# A helical minibinder against a putative pre-16S rRNA nuclease

The surface that this binder covers on a putative pre-16S rRNA nuclease from Chloroflexota combines a loop, the short strand that follows it, and the faces of neighbouring helices. Its centre is largely nonpolar, with charged side chains around the rim. The 90-residue minibinder meets it mainly through its first and fourth helices. All structures and binding outcomes here are computed predictions, and none has been measured.

Target sequence: MRVLALDPGERRIGIAISDPTGTVARPLRTLVRKSKEDDLNTIASLVAEHDVGLVVIGQPLSLDGTKGPQARRIARYALALADHLPVPLVSWDERFTTAEAEEILHQNRRKKKNTPGLDAVAAAVILQRYLDSRSDE

Starting binder sequence: QKLSLLEKLIILIRIILNDLKEYPDFINEKALDELTKIIVEAIKEVKEGKFSEETRKKIKDFFDKNLKDKAEKYWYLFMLYRFFSKLAKQ

This is the structural model for those sequences.
Amino acid sequence: MRVLALDPGERRIGIAISDPTGTVARPLRTLVRKSKEDDLNTIASLVAEHDVGLVVIGQPLSLDGTKGPQARRIARYALALADHLPVPLVSWDERFTTAEAEEILHQNRRKKKNTPGLDAVAAAVILQRYLDSRSDE
Amino acid sequence: QKLSLLEKLIILIRIILNDLKEYPDFINEKALDELTKIIVEAIKEVKEGKFSEETRKKIKDFFDKNLKDKAEKYWYLFMLYRFFSKLAKQ
Repeated sequence: MRVLALDPGERRIGIAISDPTGTVARPLRTLVRKSKEDDLNTIASLVAEHDVGLVVIGQPLSLDGTKGPQARRIARYALALADHLPVPLVSWDERFTTAEAEEILHQNRRKKKNTPGLDAVAAAVILQRYLDSRSDE
Repeated sequence: QKLSLLEKLIILIRIILNDLKEYPDFINEKALDELTKIIVEAIKEVKEGKFSEETRKKIKDFFDKNLKDKAEKYWYLFMLYRFFSKLAKQ
């Protein structure tokens, strides 16, 4: 089944999608946030369009596993999204990313240059780590 | 049904090649041939348990030259390095 991943920021949501076998992630798009309802409807349309069976949302926990303000905001967003979607939604723990994944994610959050699509790339990194954790690691 | 690392890499390569067809102004047949040769060379190297800095640089230089302003190059580099590194350790 296809898996969709979300990396919600304050102004943008990075979106990634898997192949039909749920094996390899790729960046899909960057969603510029509007209203909460508009954002939820856009995500639901993507789920329907791509026949998505599962949505994953990244959970930026502290190394000790506690939630900070960003993680709490994402958890509230995940609840609203779960109520809106016709498919399951799971949160996935990001505490131990690789150095390469962390570099990409860090640049996305601190952008000095506007490189379009980095939000979607960060979402794809999150999704690929999730898919790998399910298969053989 | 568990896919091998090589099967996953083949899926990734197909996705990358299909995506690159969406950039006809930046990627031509000569560039696609160059990428194919680099990937074939990398596959041969990783089957011998190696993923050298020279091969990493060839991959990076290809994407930096052909996709320098596209965020997708970071994803392609991340994914290719990840799977080639895992294959070399297998």

At the start, binder helix 1 lays I11, L12 and I15 against target loop residue V24. On binder helix 4, W75 lies between the target strand and target V121 and A124, F78 rests against target I104 and V125, and R82 and K86 pair with target D132. Each design is made from the reference, the best design so far, and compared with it. Residues belong to the binder unless marked as the target's.

## Helix 4 and the polar rim

Y81T leaves predicted binding about the same. Neither tyrosine nor threonine holds a steady contact with the target from this helix 4 position, which may be why the ring is dispensable. The starting design remains the reference.

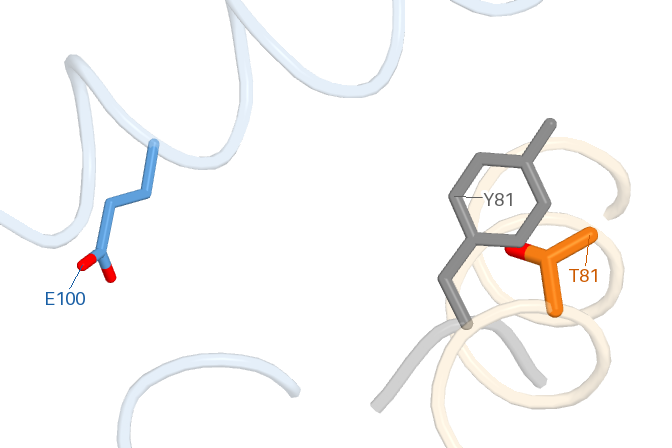
Y81T near target E100, with the old side chain in gray, the new one in orange and the target in blue. These views use one predicted model apiece and draw its polar contacts as dashes; the text follows the consensus of the predictions, so the two can differ.

D19V/K86T is predicted to diminish binding greatly. In the reference, D19 on helix 1 grazes target R26, and K86 on helix 4 forms a salt bridge with target D132. The variant cannot be placed on the target with confidence. Both mutations remove a charge complementary to the rim, a plausible cost that cannot be divided between them.

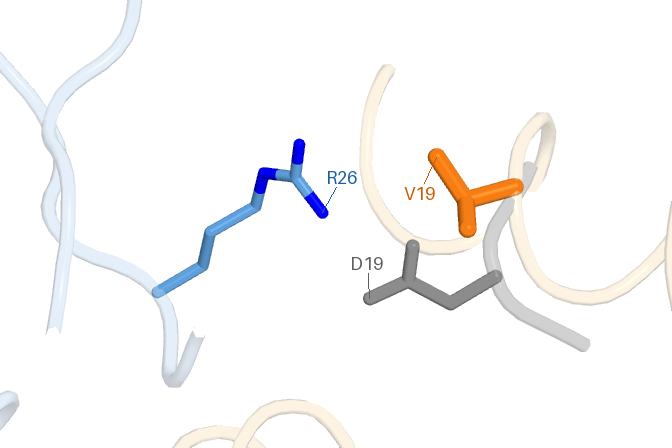
D19V beside target R26, with the variant laid onto the reference pose.

With E72Q, predicted affinity is essentially unchanged, and the mutation is not kept. Position 72 on helix 4 has no lasting target contact as either acid or amide, so its charge appears to matter little.

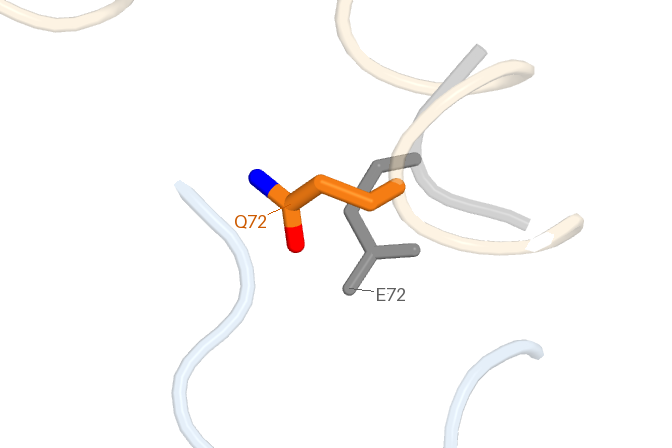
E72Q, with no target residue close enough to draw.

## Helix 4 against the target helices

Y74K comes out ahead in the prediction and becomes the reference. The tyrosine lay against target I104 and L118, whereas the lysine keeps the L118 contact and hydrogen bonds to target Q107. A flexible hydrocarbon stem with a polar tip may suit this mixed surface. Elsewhere, R56 gains a salt bridge with target E100, and F83 settles against target Q128.

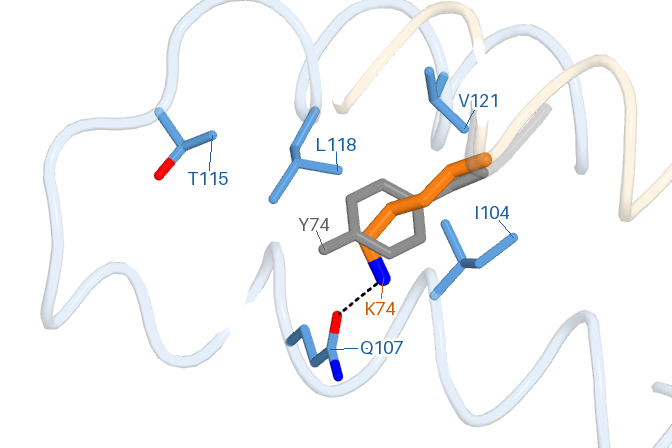
Y74K among target I104, Q107, T115, L118 and V121.

I27S/F78Y/L87I is predicted to boost binding, and all three mutations carry forward. Y78 covers the same target residues as the phenylalanine (E100, A101, I104 and V125), while loop position 27 and helix 4 position 87 have no steady contact before or after. K2 gains a hydrogen bond to the backbone of target S135, but K74 leaves target L118 and K86 loses its salt bridge. These exchanges do not clearly explain the gain.

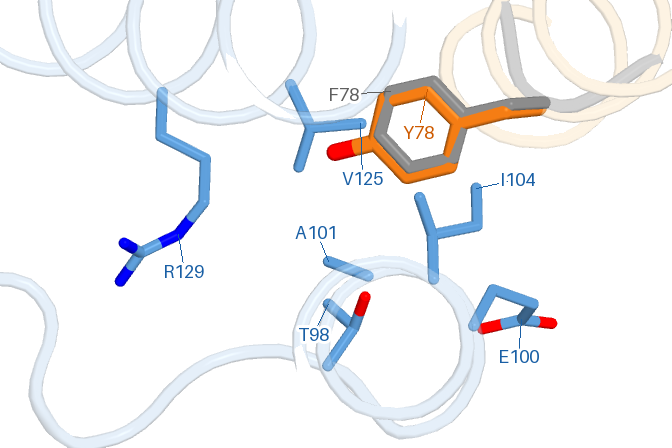
F78Y with target T98, E100, A101, I104, V125 and R129.

## The target strand and the loops on either side

Predicted binding is far weaker with K2H/L3S/W75Q, which yields no reliable pose. In the reference, K2 bonds to the backbone of target S135 and E137, and L3 touches target T23. W75 hydrogen bonds to the backbone of target A25 and lies against target A25, R26, P27 and V121. Glutamine can donate a hydrogen bond but lacks the broad face of an indole, a likely loss, although the other mutations may contribute.

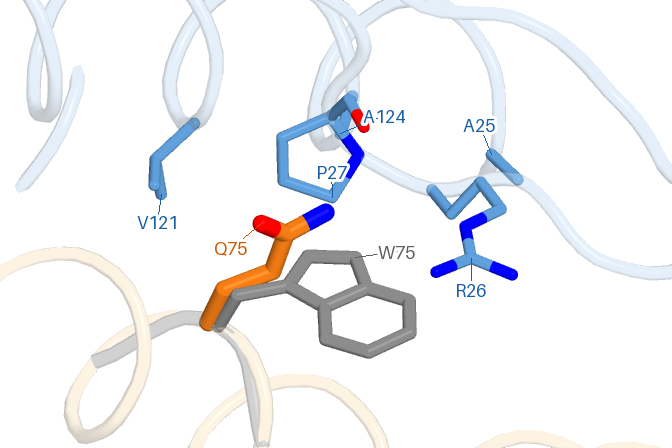
W75Q laid onto the reference pose, with target A25, R26, P27, V121 and A124.

With A71D, predicted affinity decreases sharply. The alanine on helix 4 sits against target loop residue G117. Aspartate keeps that contact, reaches target L118 and bonds to its backbone. W75 also extends its packing and K86 regains its salt bridge, while F83 leaves target Q128. The mostly added contacts do not explain the result, though one possibility is the cost of stripping water from a carboxylate so close to the loop.

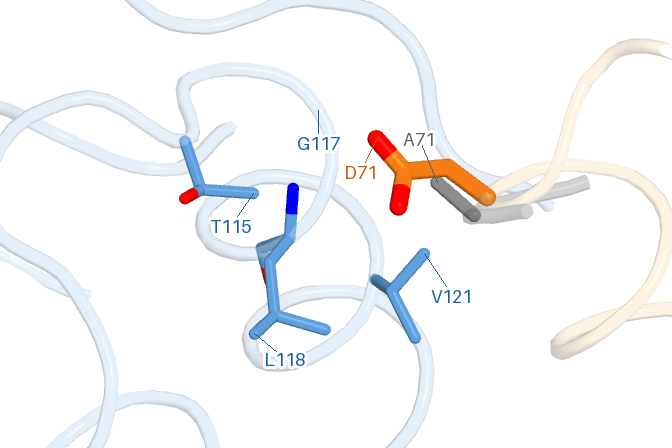
A71D beside target T115, G117, L118 and V121.

K2E/L3S comes out behind in the prediction. In the binder's N-terminal loop, the bonds from K2 to the backbone of target S135 and E137 disappear, as does the packing of L3 against target T23. Neither replacement finds a steady partner, suggesting that this loop provides a useful secondary hold.

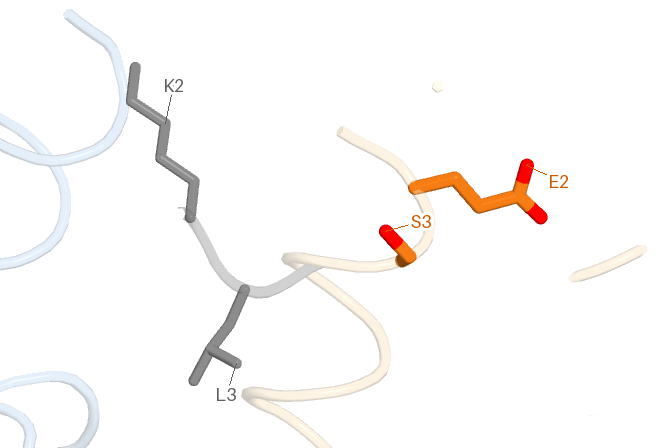
K2E/L3S, with the old binder laid onto the new pose and no target residue near enough to draw.

## The face shared by helices 1 and 4

The modelled interface deteriorates severely with I11V/Y78S/R82E, and no confident placement remains. Valine shortens the side chain that met target T23 and V24, serine removes the ring spread over the target helices, and glutamate puts a like charge where arginine paired with target D132. Any of these could be damaging.

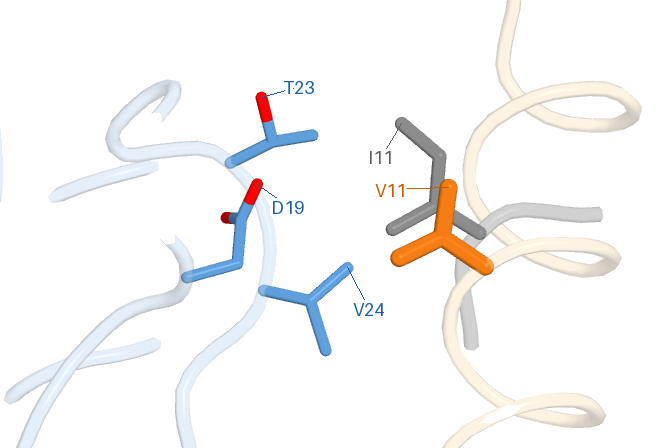
I11V laid onto the reference pose, near target D19, T23 and V24.

K2E/I15L/M79F falls far behind in the prediction, also without a dependable pose. Besides replacing the backbone-binding K2, it reshapes I15, which rests on target V24, and M79, which rests on target Q128. Both remain hydrophobic, so shape may matter here, but their effects cannot be separated from that of K2E.

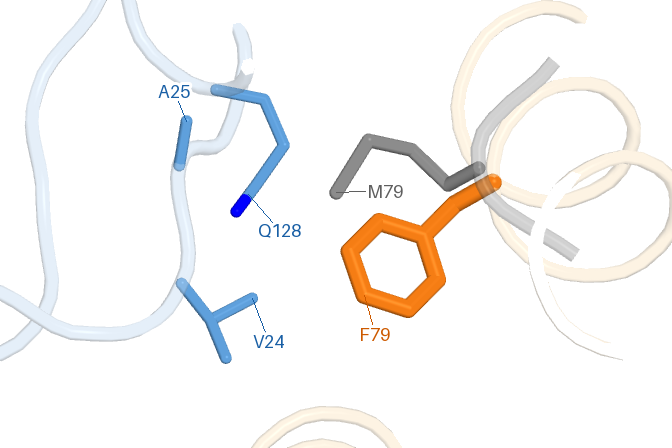
M79F with target V24, A25 and Q128.

For A71N/M79Y/K86H, predicted affinity decreases greatly, and the binder's position is uncertain. Beforehand, A71 meets target G117, M79 meets target Q128, and K86 only brushes target D132. A polar group at 71 and a rigid ring at 79 each echo an earlier unfavorable design, though neither is isolated here.

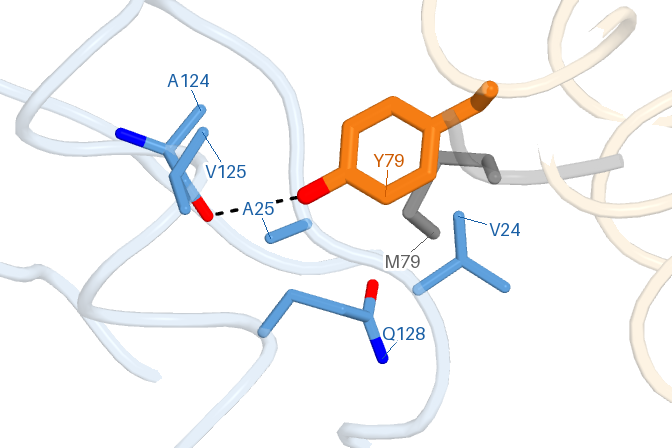
M79Y among target V24, A25, A124, V125 and Q128.

With E29K/A71P/F83Y, the modelled interface improves, giving a new reference. Proline extends the contact at 71 from target G117 to P116 as well. Y83 only skims target T23, V24 and Q128, where phenylalanine packed against Q128, and position 29 on helix 2 has no steady contact in either form. W75 spreads onto target A124, V125 and Q128. Meanwhile K2, D19 and Y78 lose their respective interactions with target S135, R26 and E100. A preference for compact, nonpolar residues at 71 would fit alanine, aspartate, asparagine and proline alike, but proline cannot take sole credit.

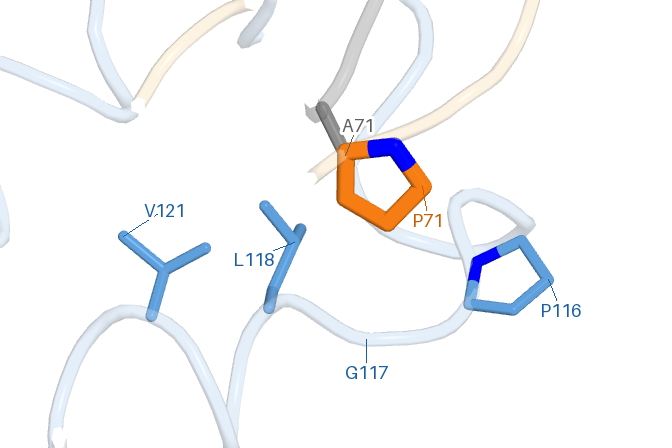
A71P beside target P116, G117, L118 and V121.

## The binder's N-terminal region and the flanks of helix 4

L6E/K70I is predicted to diminish binding severely, leaving no trustworthy pose. Neither L6 on helix 1 nor K70 in the loop before helix 4 has a steady target contact, so the contacts offer no explanation. An effect on the binder's own fold is possible.

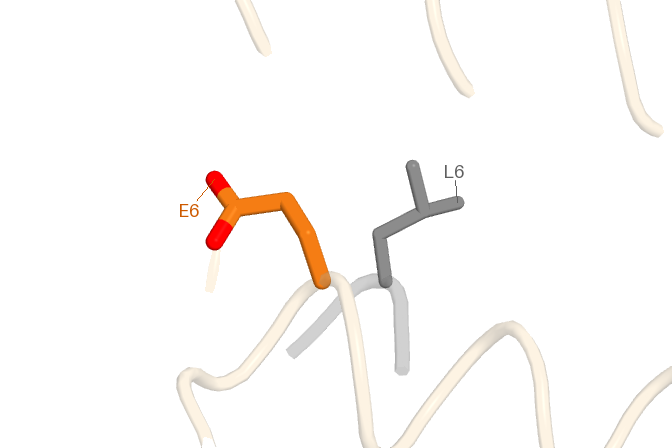
L6E, with no target residue within drawing range.

Predicted binding is much weaker for I11E/K74R/Y78F, whose placement is likewise unresolved. In the reference, I11 lies against target D19, T23 and V24, while Y78 rests on target I104 and K74 just reaches it. The changes at 74 and 78 are conservative, so suspicion falls on the glutamate, which brings a negative charge into a packed site beside a target aspartate. That remains an inference.

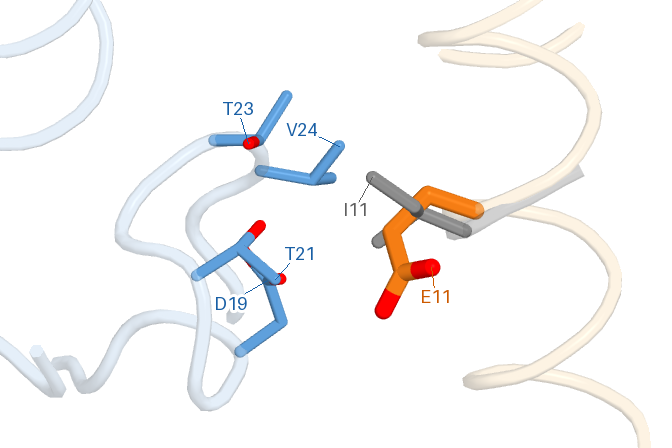
I11E laid onto the reference pose, with target D19, T21, T23 and V24.

Predicted affinity increases with L3K/L77V, and this design becomes the reference. Lysine lies against target T23 as leucine did, presumably through its hydrocarbon stem. Position 77 on helix 4 has no steady target contact with either side chain, so the contacts leave the gain unexplained.

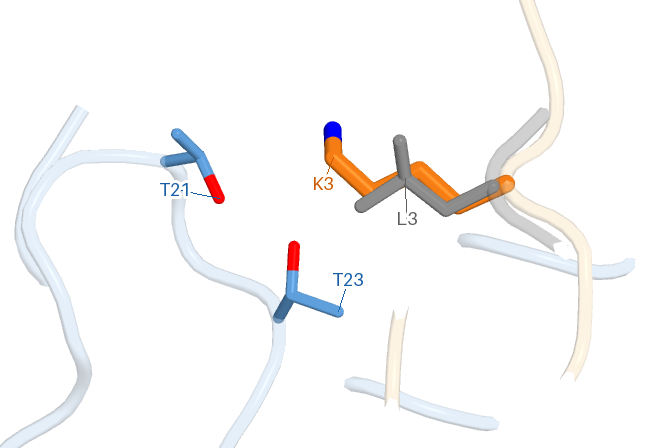
L3K near target T21 and T23.

## The central pocket and its borders

K3L/I15L/W75Y comes out far behind in the prediction. Position 3 still touches target T23, while L15 keeps target D19 and V24 but loses R26. Tyrosine at 75 preserves the bond to the backbone of target A25, yet no longer reaches target I104 or Q128. Nearby, Y78 loses a hydrogen bond to target E100, K74 trades target L105 for Q107, and P71 gains loop contacts. The smaller ring may fill the pocket less well, though all three mutations could share the cost.

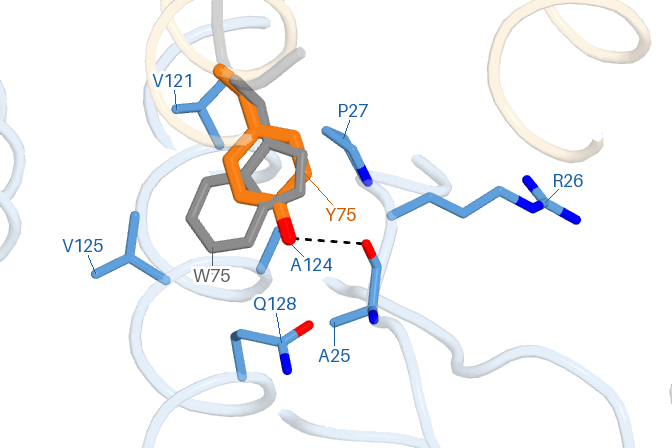
W75Y among target A25, R26, P27, V121, A124, V125 and Q128.

With I11F/R82H, the modelled interface deteriorates markedly. Phenylalanine retains target D19 and V24 but loses T23, and histidine replaces the salt bridge to target D132 with a hydrogen bond. K3, L12 and K74 also lose their packing, and new salt bridges to target R26 and E100 do not compensate. The bulky ring may displace helix 1, and the mostly neutral histidine probably complements the aspartate less well.

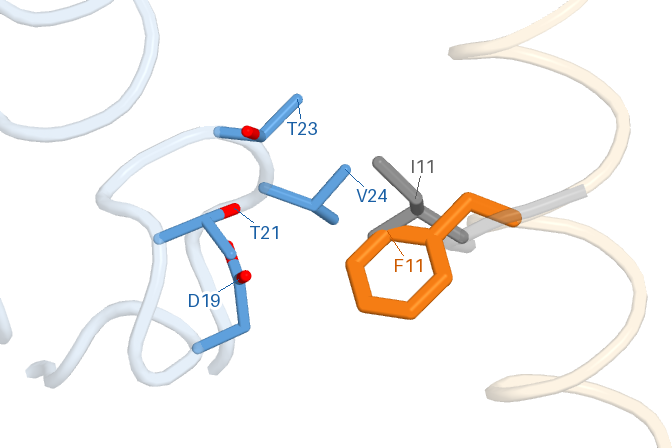
I11F with target D19, T21, T23 and V24.

D61N/Y83F makes predicted binding far weaker. Position 61 on helix 3 has no steady target contact either way, and position 83 shifts from brushing target T23, V24 and Q128 to brushing Q128 and D132. Although P71 gains target G117, W75 loses target I104 and Y78 loses its bond to target E100. The direct contacts explain little, so the effect may be indirect.

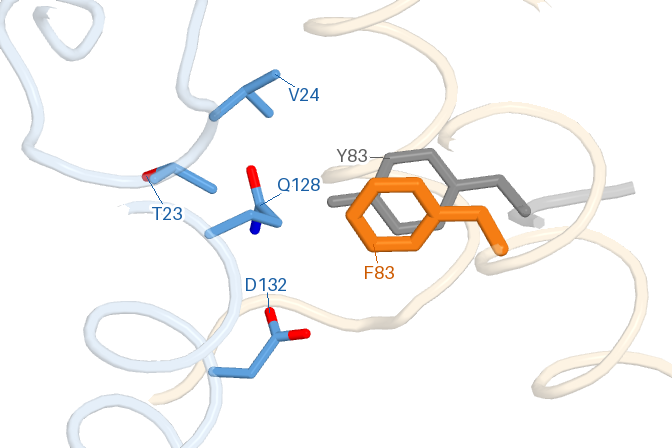
Y83F with target T23, V24, Q128 and D132.

## The whole interface

The best design overall is the one produced by L3K/L77V. It carries L3K/I27S/E29K/A71P/Y74K/L77V/F78Y/F83Y/L87I relative to the start, its predicted binding is far stronger, and its interface is modelled with confidence.

Final binder sequence: QKKSLLEKLIILIRIILNDLKEYPDFSNKKALDELTKIIVEAIKEVKEGKFSEETRKKIKDFFDKNLKDKPEKKWYVYMLYRYFSKIAKQ

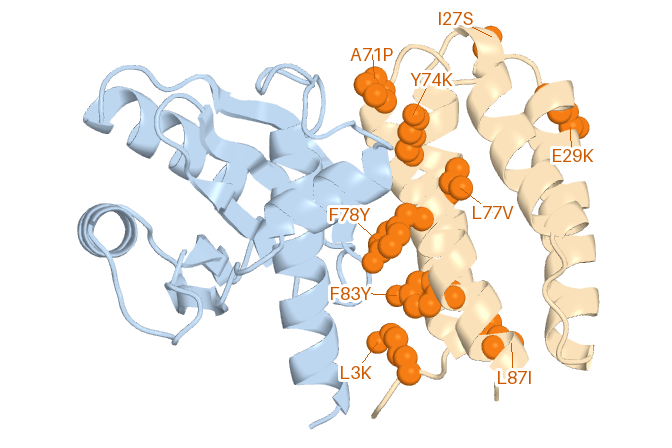
The final complex, with the target in pale blue, the binder in pale orange and side chains that differ from the start as orange spheres.

The predictions favor a tryptophan at binder position 75, bonded to the backbone of target A25 and filling the space between the target's strand and helices. On helix 1, they favor aliphatic I11, L12 and I15 over target V24, with K3 and K8 against target T23 and K8 bonded to target S135. Along helix 4, they favor a compact nonpolar residue at 71, lysine at 74, tyrosine at 78 reaching target E100 and I104, flexible methionine at 79 against target Q128, and arginine at 82 paired with target D132.

The clearest thing to avoid is aspartate at 71. Combined mutations also argue, less directly, against smaller residues at 75 or 78, an acid or a ring at 11, leucine at 15, aromatics at 79, and loss of the positive charge at 82. Positions with little or no target contact deserve care too, since changing them can greatly weaken predicted binding.